# Substitutions in a nanobody directed at a bacterial DNA methyltransferase

The target is a bacterial DNA methyltransferase, possibly just one domain of it.

Target sequence: MTKLYNLKRQKQTRRRLRRDRTKAEAILWSRLRNRQLGYKFRRQYGIGKYVVDFCCPSVKLVVELDGGIHNSPEQAIKDRRRQKFLEDLGLRVKRYLNKDVASNLDDVLKDLFKVCKDLSVGEE

Starting nanobody, numbered sequentially along the chain: EVQLVESGGGLVQAGGFLRLSCELRGSTFSDYTDAWFRQAPGKEREFVAGMGEMGLYAEFVKGRFTISRDNAKSTVYLQMSSLKPEDTAIYFCARSKRDGFFAEPETFDYWGRGTQVTVSS

Here is the predicted structure of the unmutated complex.
């Protein structure tokens, strides 16, 4: 029997993870917007039936923020299906952990810039 | 009033080339996603290629088709090469007003009447 107390704890955990994701999105967007890395990014961008966190259309890059090791097996399957769909359209998908955006932002930005640069050379 | 008019279809031998054209009358904003879909007899309409802020292609295209857009002529093109009998279908031009890139027929707001492409073996 699932107790109401256990459901409440699960709901509180989901709310905190959602807040962490929203905060990480705002942090990363504050450094991506206005071509700050030299590339135009879009936020909350629709591709097929999905809405991706960020997209750089000029290099066909999708950026997704991820909660990390706390993902369930069911969510991992959904994430693989989503990624395959995007990749089948010719998009590169790069994932960063919410905690890395919050705590290691400069490293995330360096990696993201390198990915964009590498994709630009390959696309040219 | 938005109207999409396709042309350029026809009969071609396998391995051949065609260029489909879609004139978009009544609206010329480049922010929209313009796409080509196709429908073979007895099958559902399927995404072929789309152009918004980037060009994206269905996996089965495998580099054989190129979508392009000429905003001055309000025209979207699909350059088709290495055509196969399996490419035989009615090809439809479509436009979505939604922000983003969409590949599901339900997300497109305007449709042309289609142009027949037949690839003989």
């Amino acid at each position: 029997m699932t107790k109401l107390y256990n459901l409440k704890r699960q709901k509180q955990t989901r709310r905190r993870l959602r807040r962490d994701r929203t905060k990480a999105e705002a942090i990363l967007w504050s450094r991506l917007r206005n071509r700050q890395l030299g590339y135009k990014f879009r936020r909350q961008y629709g591709i097929g039936k999905y809405v991706v966190d960020f997209c750089c259309p000029s290099v066909k890059l999708v950026v997704e923020l991820d909660g990390g090791i706390h993902n369930s097996p069911e969510q991992a399957i959904k994430d693989r299906r989503r990624q395959k769909f995007l990749e089948d359209l010719g998009l590169r998908v790069k994932r960063y952990l919410n905690k890395d955006v919050a705590s290691n932002l400069d490293d995330v930005l360096k990696d993201l810039f390198k990915v964009c640069k590498d994709l630009s050379v390959g696309e040219e | 009033e938005v109207q999409l008019v396709e042309s350029g279809g026809g009969l071609v031998q396998a391995g051949g080339f065609l260029r489909l054209s879609c004139e978009l009358r009544g609206s010329t904003f480049s922010d929209y996603t313009d796409a080509w879909f196709r429908q073979a007899p007895g099958k559902e309409r399927e995404f072929v290629a789309g152009m918004g802020e980037m060009g994206l292609y269905a996996e089965f295209v495998k580099g054989r088709f190129t979508i392009s857009r000429d905003n001055a002529k309000s025209t979207v093109y699909l350059q088709m090469s290495s055509l196969k009998p399996e490419d035989t279908a009615i090809y439809f031009c479509a436009r979505s007003k939604r922000d983003g890139f969409f590949a599901e027929p339900e997300t497109f707001d305007y449709w042309g009447r289609g142009t027949q492409v037949t690839v003989s073996s």

All structures and binding outcomes here come from computational prediction, not from measurement.

## Variant 1

Binder phenylalanine 29 goes to valine (CDR1), glycine 52 to leucine (CDR2) and glycine 100 to serine (CDR3). Only Gly100 reaches the target, brushing Tyr45 and Gly46.

Predicted affinity is lower, so the starting sequence remains the working design. The complex has no reliable placement, and the sparse original contacts do not explain why.

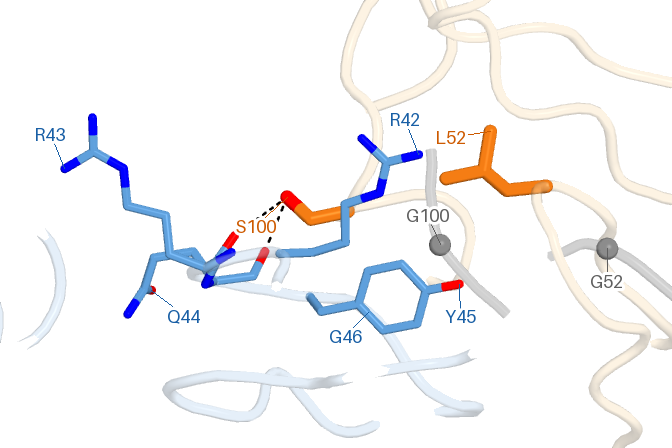
Glycine 100 to serine and glycine 52 to leucine near target Arg42, Tyr45 and Gly46, with old side chains gray, new ones orange and target residues blue. Throughout, dashed lines are the polar contacts of just the one model drawn; the text counts only contacts that most of the models share.

## Variant 2

In CDR2, glutamate 53 goes to glutamine, methionine 54 to tyrosine and glutamate 59 to lysine. Glu53 forms a salt bridge with target Arg42, hydrogen-bonds to Tyr45 and rests against Pro57. Met54 lies against target Pro57, Lys60 and Leu91, while Glu59 grazes Asp88.

Computed binding goes down, and the variant is dropped. Its position on the target is uncertain. Neutralizing Glu53 or putting a rigid ring in place of flexible Met54 could each contribute.

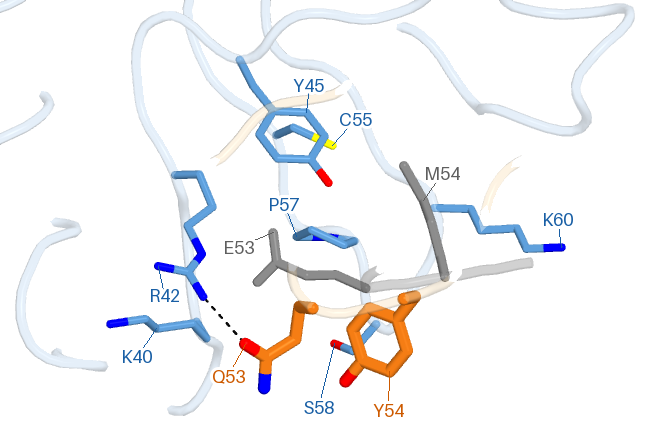
Methionine 54 to tyrosine and glutamate 53 to glutamine, with target Arg42, Tyr45, Pro57 and Lys60.

## Variant 3

The substitutions are methionine 54 to aspartate, glycine 100 to isoleucine and alanine 103 to tyrosine. Met54 occupies the target's Pro57, Lys60 and Leu91 patch. In CDR3, Gly100 skims target Tyr45 and Gly46, and Ala103 skims Gly48.

The variant ranks far worse and is discarded. No dependable binding geometry emerges. Burying a carboxylate against proline and leucine is probably costly, though the other substitutions may share the blame.

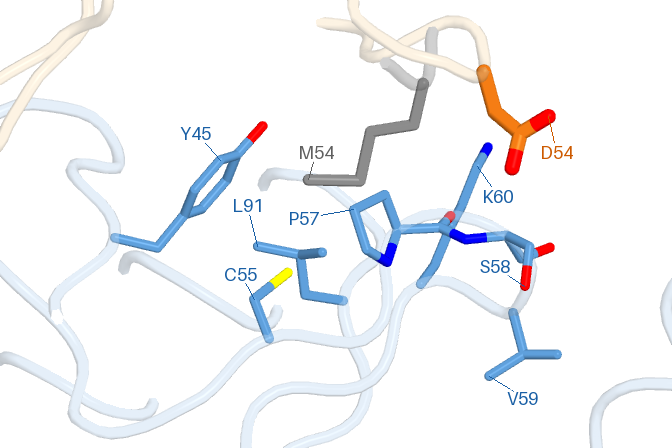
Methionine 54 to aspartate, laid onto the earlier design's pose, near target Pro57, Lys60 and Leu91.

## Variant 4

Methionine 54 goes to glutamine, glutamate 59 to glutamine and phenylalanine 102 to tyrosine. Beside Met54's contacts with target Pro57, Lys60 and Leu91, the others are faint: Glu59 with Asp88, and CDR3's Phe102 with Gly46 and Gly48.

Predicted affinity decreases, leaving the working design unchanged. The docking is again unresolved. Glutamine roughly matches methionine's length, so its polarity may be what suits this patch poorly.

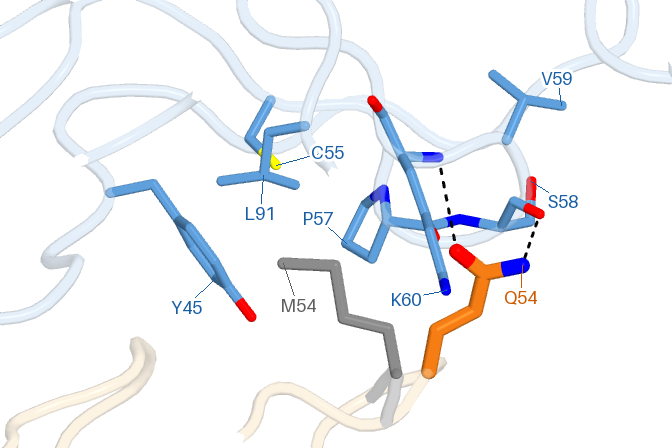
Methionine 54 to glutamine beside target Pro57, Lys60 and Leu91.

## Variant 5

This variant takes glutamate 53 to aspartate, leucine 56 to threonine and glycine 100 to tryptophan. Glu53 pairs with target Arg42 and contacts Tyr45 and Pro57. Leu56, in CDR2, covers target Lys60, Leu89 and Leu91, and Gly100 sits at the edge of Tyr45 and Gly46.

The combination is predicted to weaken binding greatly and is not kept. No trustworthy complex results. Aspartate may fall short of Arg42, threonine offers less nonpolar surface, and tryptophan may crowd the target strand.

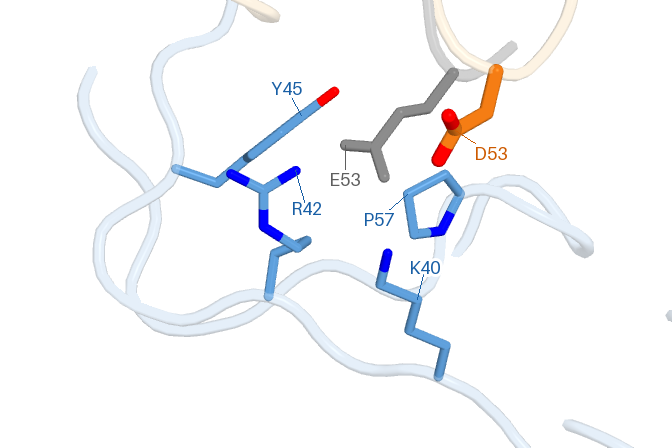
Glutamate 53 to aspartate, laid onto the earlier design's pose, with target Lys40, Arg42, Tyr45 and Pro57.

## Variant 6

Methionine 54 goes to alanine, phenylalanine 101 to glutamine and phenylalanine 102 to leucine. Met54 meets target Pro57, Lys60 and Leu91. CDR3's Phe101 makes main-chain hydrogen bonds with target Gly46, Ile47 and Gly48, and Phe102 lightly touches the glycines.

Computed binding drops sharply, and the variant is set aside. With no settled pose to inspect, the broad loss of hydrophobic bulk is only a plausible cause.

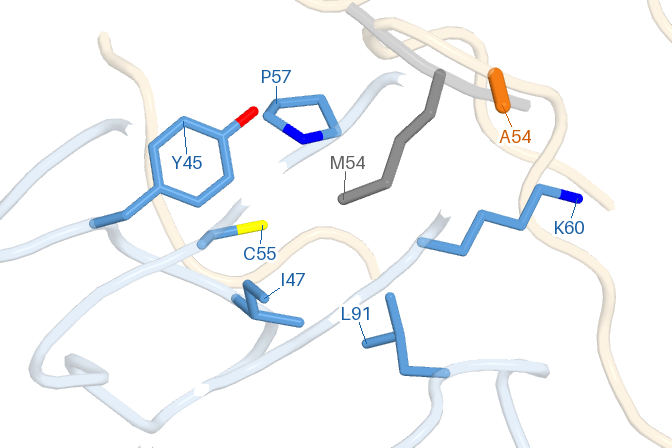
Methionine 54 to alanine, laid onto the earlier design's pose, near target Pro57, Lys60 and Leu91.

## Variant 7

The sole substitution is glutamate 59 to leucine. Glu59 makes glancing contact with Asp88, on a target helix.

Predicted affinity is lower, so Glu59 stays. The nanobody can no longer be placed with confidence. Separating like charges might be expected to help, and the contacts do not explain the loss in this background.

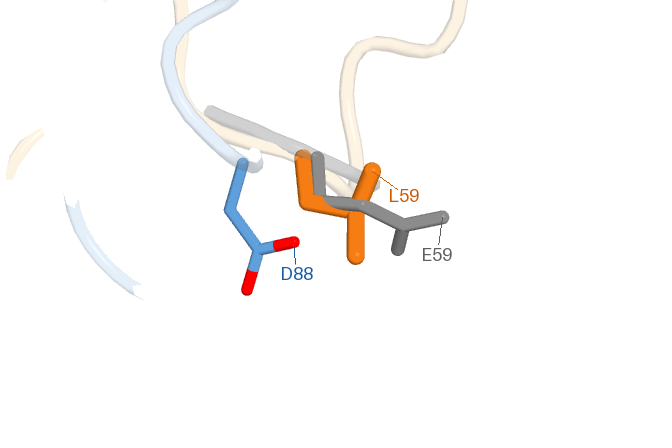
Glutamate 59 to leucine beside target Asp88.

## Variant 8

Glycine 55 goes to lysine in CDR2, with alanine 103 to leucine and glutamate 104 to glutamine in CDR3. The Gly55 backbone hydrogen-bonds to target Lys60, Ala103 grazes Gly48, and Glu104 has no lasting partner.

Predicted affinity is much higher, and this becomes the working design. Lys55 keeps the backbone bond, Leu103 settles against target Gly48 and Leu89, and Gln104 meets Lys49. Binder Met54 gains target Ile47, while Met54 and Leu56 both lose Lys60. Leucine bridging a target loop and helix is an appealing explanation, but no substitution is isolated.

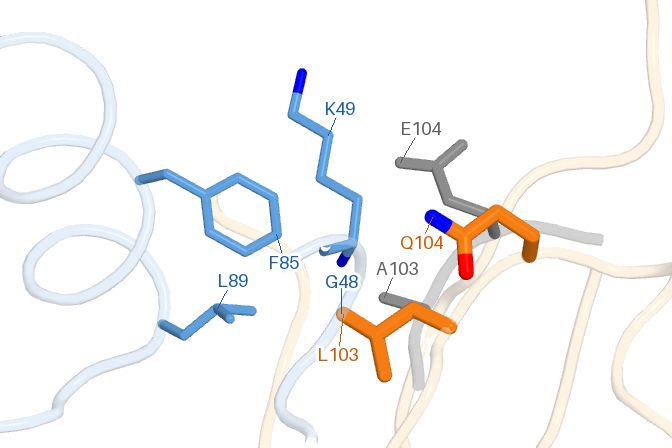
Alanine 103 to leucine and glutamate 104 to glutamine, with target Gly48, Lys49, Phe85 and Leu89.

## Variant 9

Glutamate 53 goes to phenylalanine, aspartate 99 to glycine and phenylalanine 102 to methionine. Glu53 now has salt bridges to target Lys40 and Arg42, alongside its Tyr45 and Pro57 contacts. CDR3's Asp99 also pairs with Arg42, and Phe102 lies on Gly46.

Computed binding falls steeply, so variant 8 remains the working design. No clear docking is found. Stripping both carboxylates from a basic patch is a likely contributor.

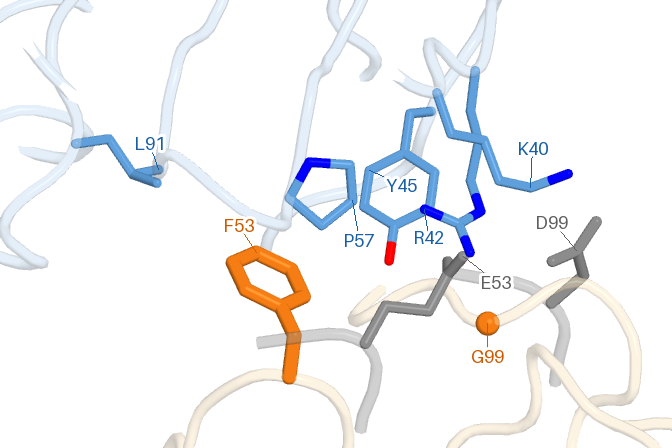
Glutamate 53 to phenylalanine and aspartate 99 to glycine, near target Lys40, Arg42, Tyr45 and Pro57.

## Variant 10

Within CDR3, glycine 100 goes to alanine, phenylalanine 101 to isoleucine and phenylalanine 102 to valine. Gly100 brushes target Tyr45 and Gly46, Phe101 bonds backbone to backbone with Gly46 and Gly48, and Phe102 covers Gly46.

This set ranks far worse and is dropped. Ala100 presses on target Tyr45 and Gly46, and binder Met54 regains Lys60. However, Ile101 keeps only the Gly48 bond, Val102 merely skims Gly48, and Gln104 leaves Lys49. Smaller, beta-branched side chains probably fit this flat, glycine-rich surface less well than rings.

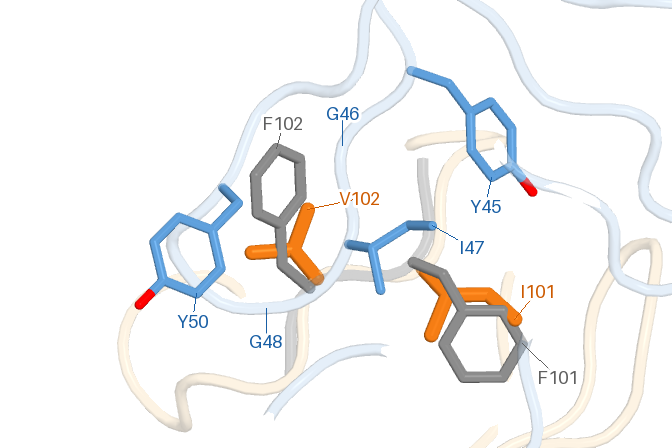
Phenylalanine 101 to isoleucine and phenylalanine 102 to valine, along target Tyr45, Gly46, Ile47 and Gly48.

## Variant 11

Leucine 56 goes to arginine, phenylalanine 101 to tyrosine and leucine 103 to glutamine. Leu56 touches target Leu91, Phe101 hydrogen-bonds to the Gly46 and Gly48 backbone, and Leu103 spans Gly48 and Leu89.

Predicted affinity decreases greatly, and the working design stands. The binding mode is undetermined. All the substitutions add polarity, which may be unwelcome near the target's leucines.

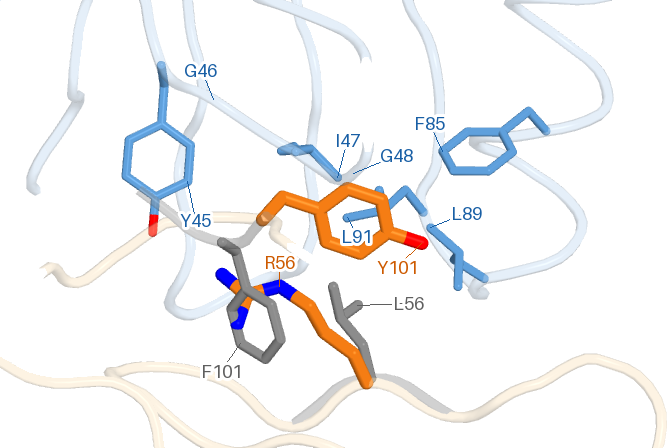
Phenylalanine 101 to tyrosine and leucine 56 to arginine, laid onto the earlier design's pose, with target Ile47, Leu89 and Leu91.

## Variant 12

Here leucine 56 goes to glycine, phenylalanine 101 to serine and phenylalanine 102 to tyrosine. Leu56 contacts target Leu91, Phe101 pairs with the main chain of Gly46 and Gly48, and Phe102 rests on Gly46.

The variant is predicted to weaken binding severely and is discarded. It has no credible placement. Serine can make the same backbone bonds in principle, so lost nonpolar bulk or a looser loop may be responsible.

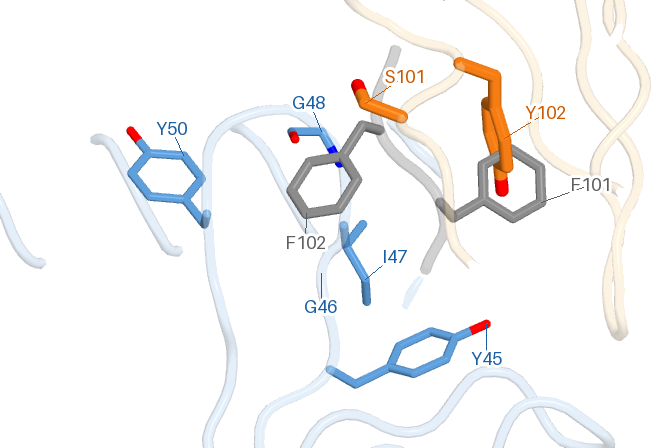
Phenylalanine 102 to tyrosine and phenylalanine 101 to serine, laid onto the earlier design's pose, beside target Tyr45, Gly46 and Gly48.

## Variant 13

Glycine 100 goes to asparagine, alone. The glycine only just reaches target Tyr45 and Gly46.

Computed binding goes up, making this the working design. Asn100's own contacts stay marginal, but binder Leu103 gains a main-chain hydrogen bond with target Gly48. Asparagine tolerates some backbone angles otherwise typical of glycine, so it may steady the loop without distorting it. Earlier replacements here came with other substitutions and cannot be compared directly.

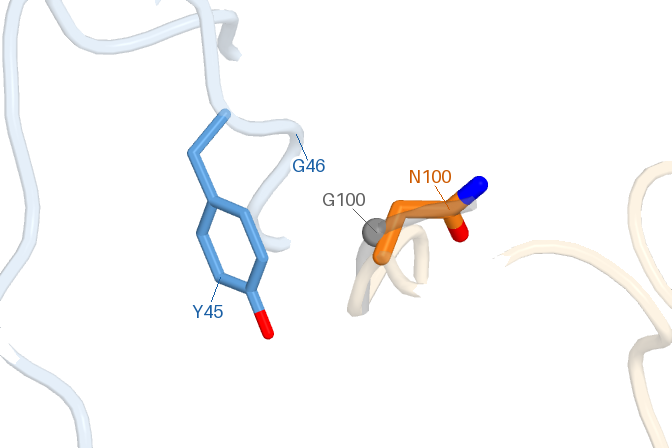
Glycine 100 to asparagine next to target Tyr45 and Gly46.

## Variant 14

The substitution is leucine 103 to tyrosine. Leu103 hydrogen-bonds to the backbone of target Gly48 and nestles against Gly48 and Leu89.

Predicted affinity is lower, and leucine is retained. Tyr103 keeps those contacts and adds target Phe85, while binder Glu59 loses contact with Asp88. The larger ring may nudge the nanobody off the helix. An added contact need not mean a better fit.

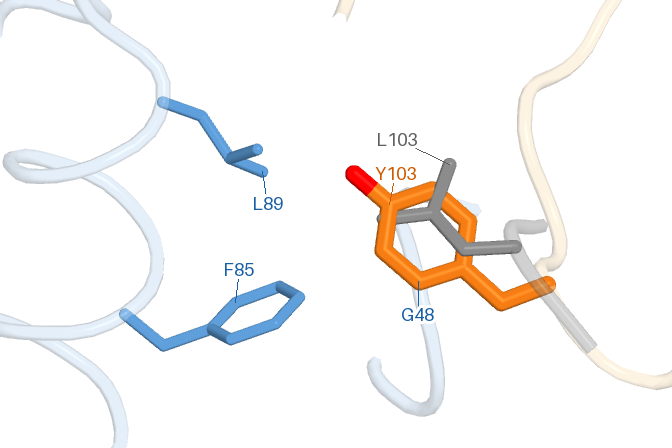
Leucine 103 to tyrosine among target Gly48, Phe85 and Leu89.

## Variant 15

Glycine 52 goes to phenylalanine, glutamate 59 to leucine and glutamine 104 to glutamate. Gly52 has no consistent target contact, Glu59 lies against the like-charged target Asp88, and Gln104 touches Lys49.

Predicted affinity increases, and the variant becomes the working design. Phe52 meets target Tyr45, Leu59 rests on Asp88, and Glu104 stays against Lys49. Binder Leu56 gains target Ile47, and framework Phe47 picks up Leu89.

Aromatic packing and relief of charge repulsion may both help. Yet Leu59 alone ranked worse in variant 7, so any benefit depends on context. Leucine at 52 was part of a lower-ranked variant, so bulk there is no guarantee either.

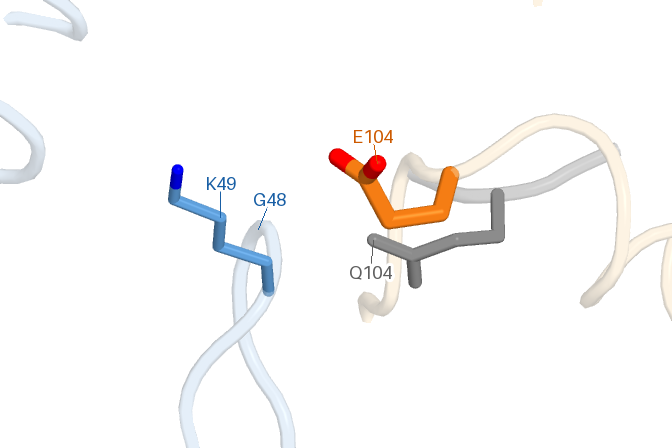
Glutamine 104 to glutamate beside target Gly48 and Lys49.

## Variant 16

Serine 30 goes to glycine and aspartate 34 to threonine in CDR1, along with glutamate 104 to glutamine. Neither CDR1 residue steadily engages the target, while Glu104 contacts Lys49.

Computed binding is essentially unchanged, so variant 15 stays. The new CDR1 residues remain out of contact, and Gln104 still meets Lys49. The charge at 104 seems to matter little.

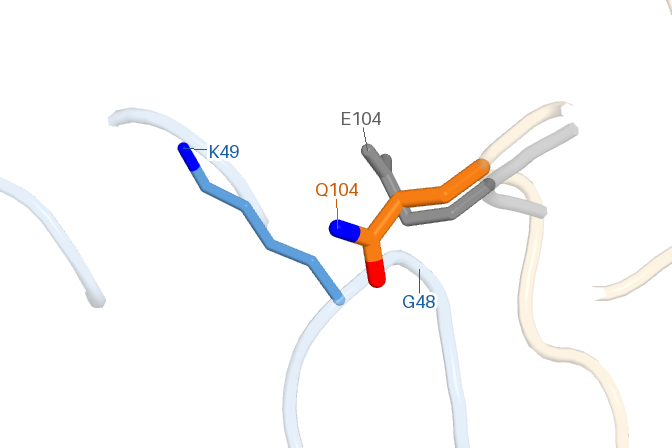
Glutamate 104 to glutamine near target Gly48 and Lys49.

## Variant 17

Lysine 97 goes to asparagine in CDR3. Lys97 has no persistent contact with the target.

The variant ranks about the same and is not adopted. Asn97 also stays clear of the target, which probably explains the indifference, although binder Leu56 loses its contact with Ile47.

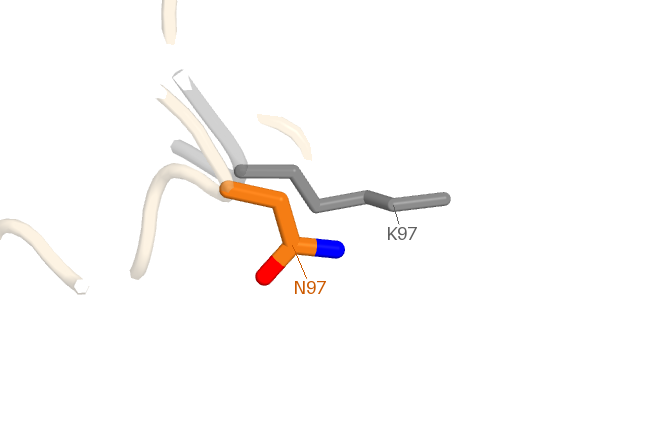
Lysine 97 to asparagine, with no target residue close enough to draw.

## The final design and what the target favors

Variant 15 is the best overall, with a confidently modelled interface and much higher predicted affinity than the start. It carries Phe52, Lys55, Leu59, Asn100 and Leu103, with position 104 back at glutamate.

Final sequence: EVQLVESGGGLVQAGGFLRLSCELRGSTFSDYTDAWFRQAPGKEREFVAGMFEMKLYALFVKGRFTISRDNAKSTVYLQMSSLKPEDTAIYFCARSKRDNFFLEPETFDYWGRGTQVTVSS

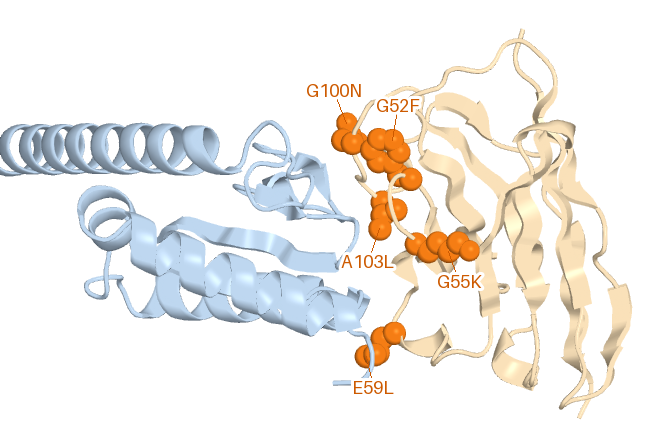
The whole final complex, with the target pale blue, the binder pale orange and side chains that differ from the start as orange spheres.

The predictions favor a CDR3 that runs along target residues 45 to 48. Binder Phe101 and Leu103 supply main-chain hydrogen bonds there, with asparagine preferred over glycine at 100. Phe101 also lies against target Tyr45 and Ile47, and Phe102 against Gly46 and Val51. At 103, leucine reaches target Leu89 and outranks tyrosine. At 104, either glutamate or glutamine serves beside target Lys49.

In CDR2, the predictions favor an acidic anchor among nonpolar side chains. Glu53 pairs with target Arg42 and hydrogen-bonds to Tyr45, which Phe52 also contacts. Met54, Leu56 and framework Phe47 together cover target Ile47, Pro57, Leu89 and Leu91, while position 55 offers its backbone to Lys60. Leu59 is supported only in the final combination.

The predictions argue against removing the acids near target Arg42, or making binder positions 54, 56, 101 and 102 smaller or more polar. Those warnings come from combined substitutions, so they describe the interface more reliably than any single residue.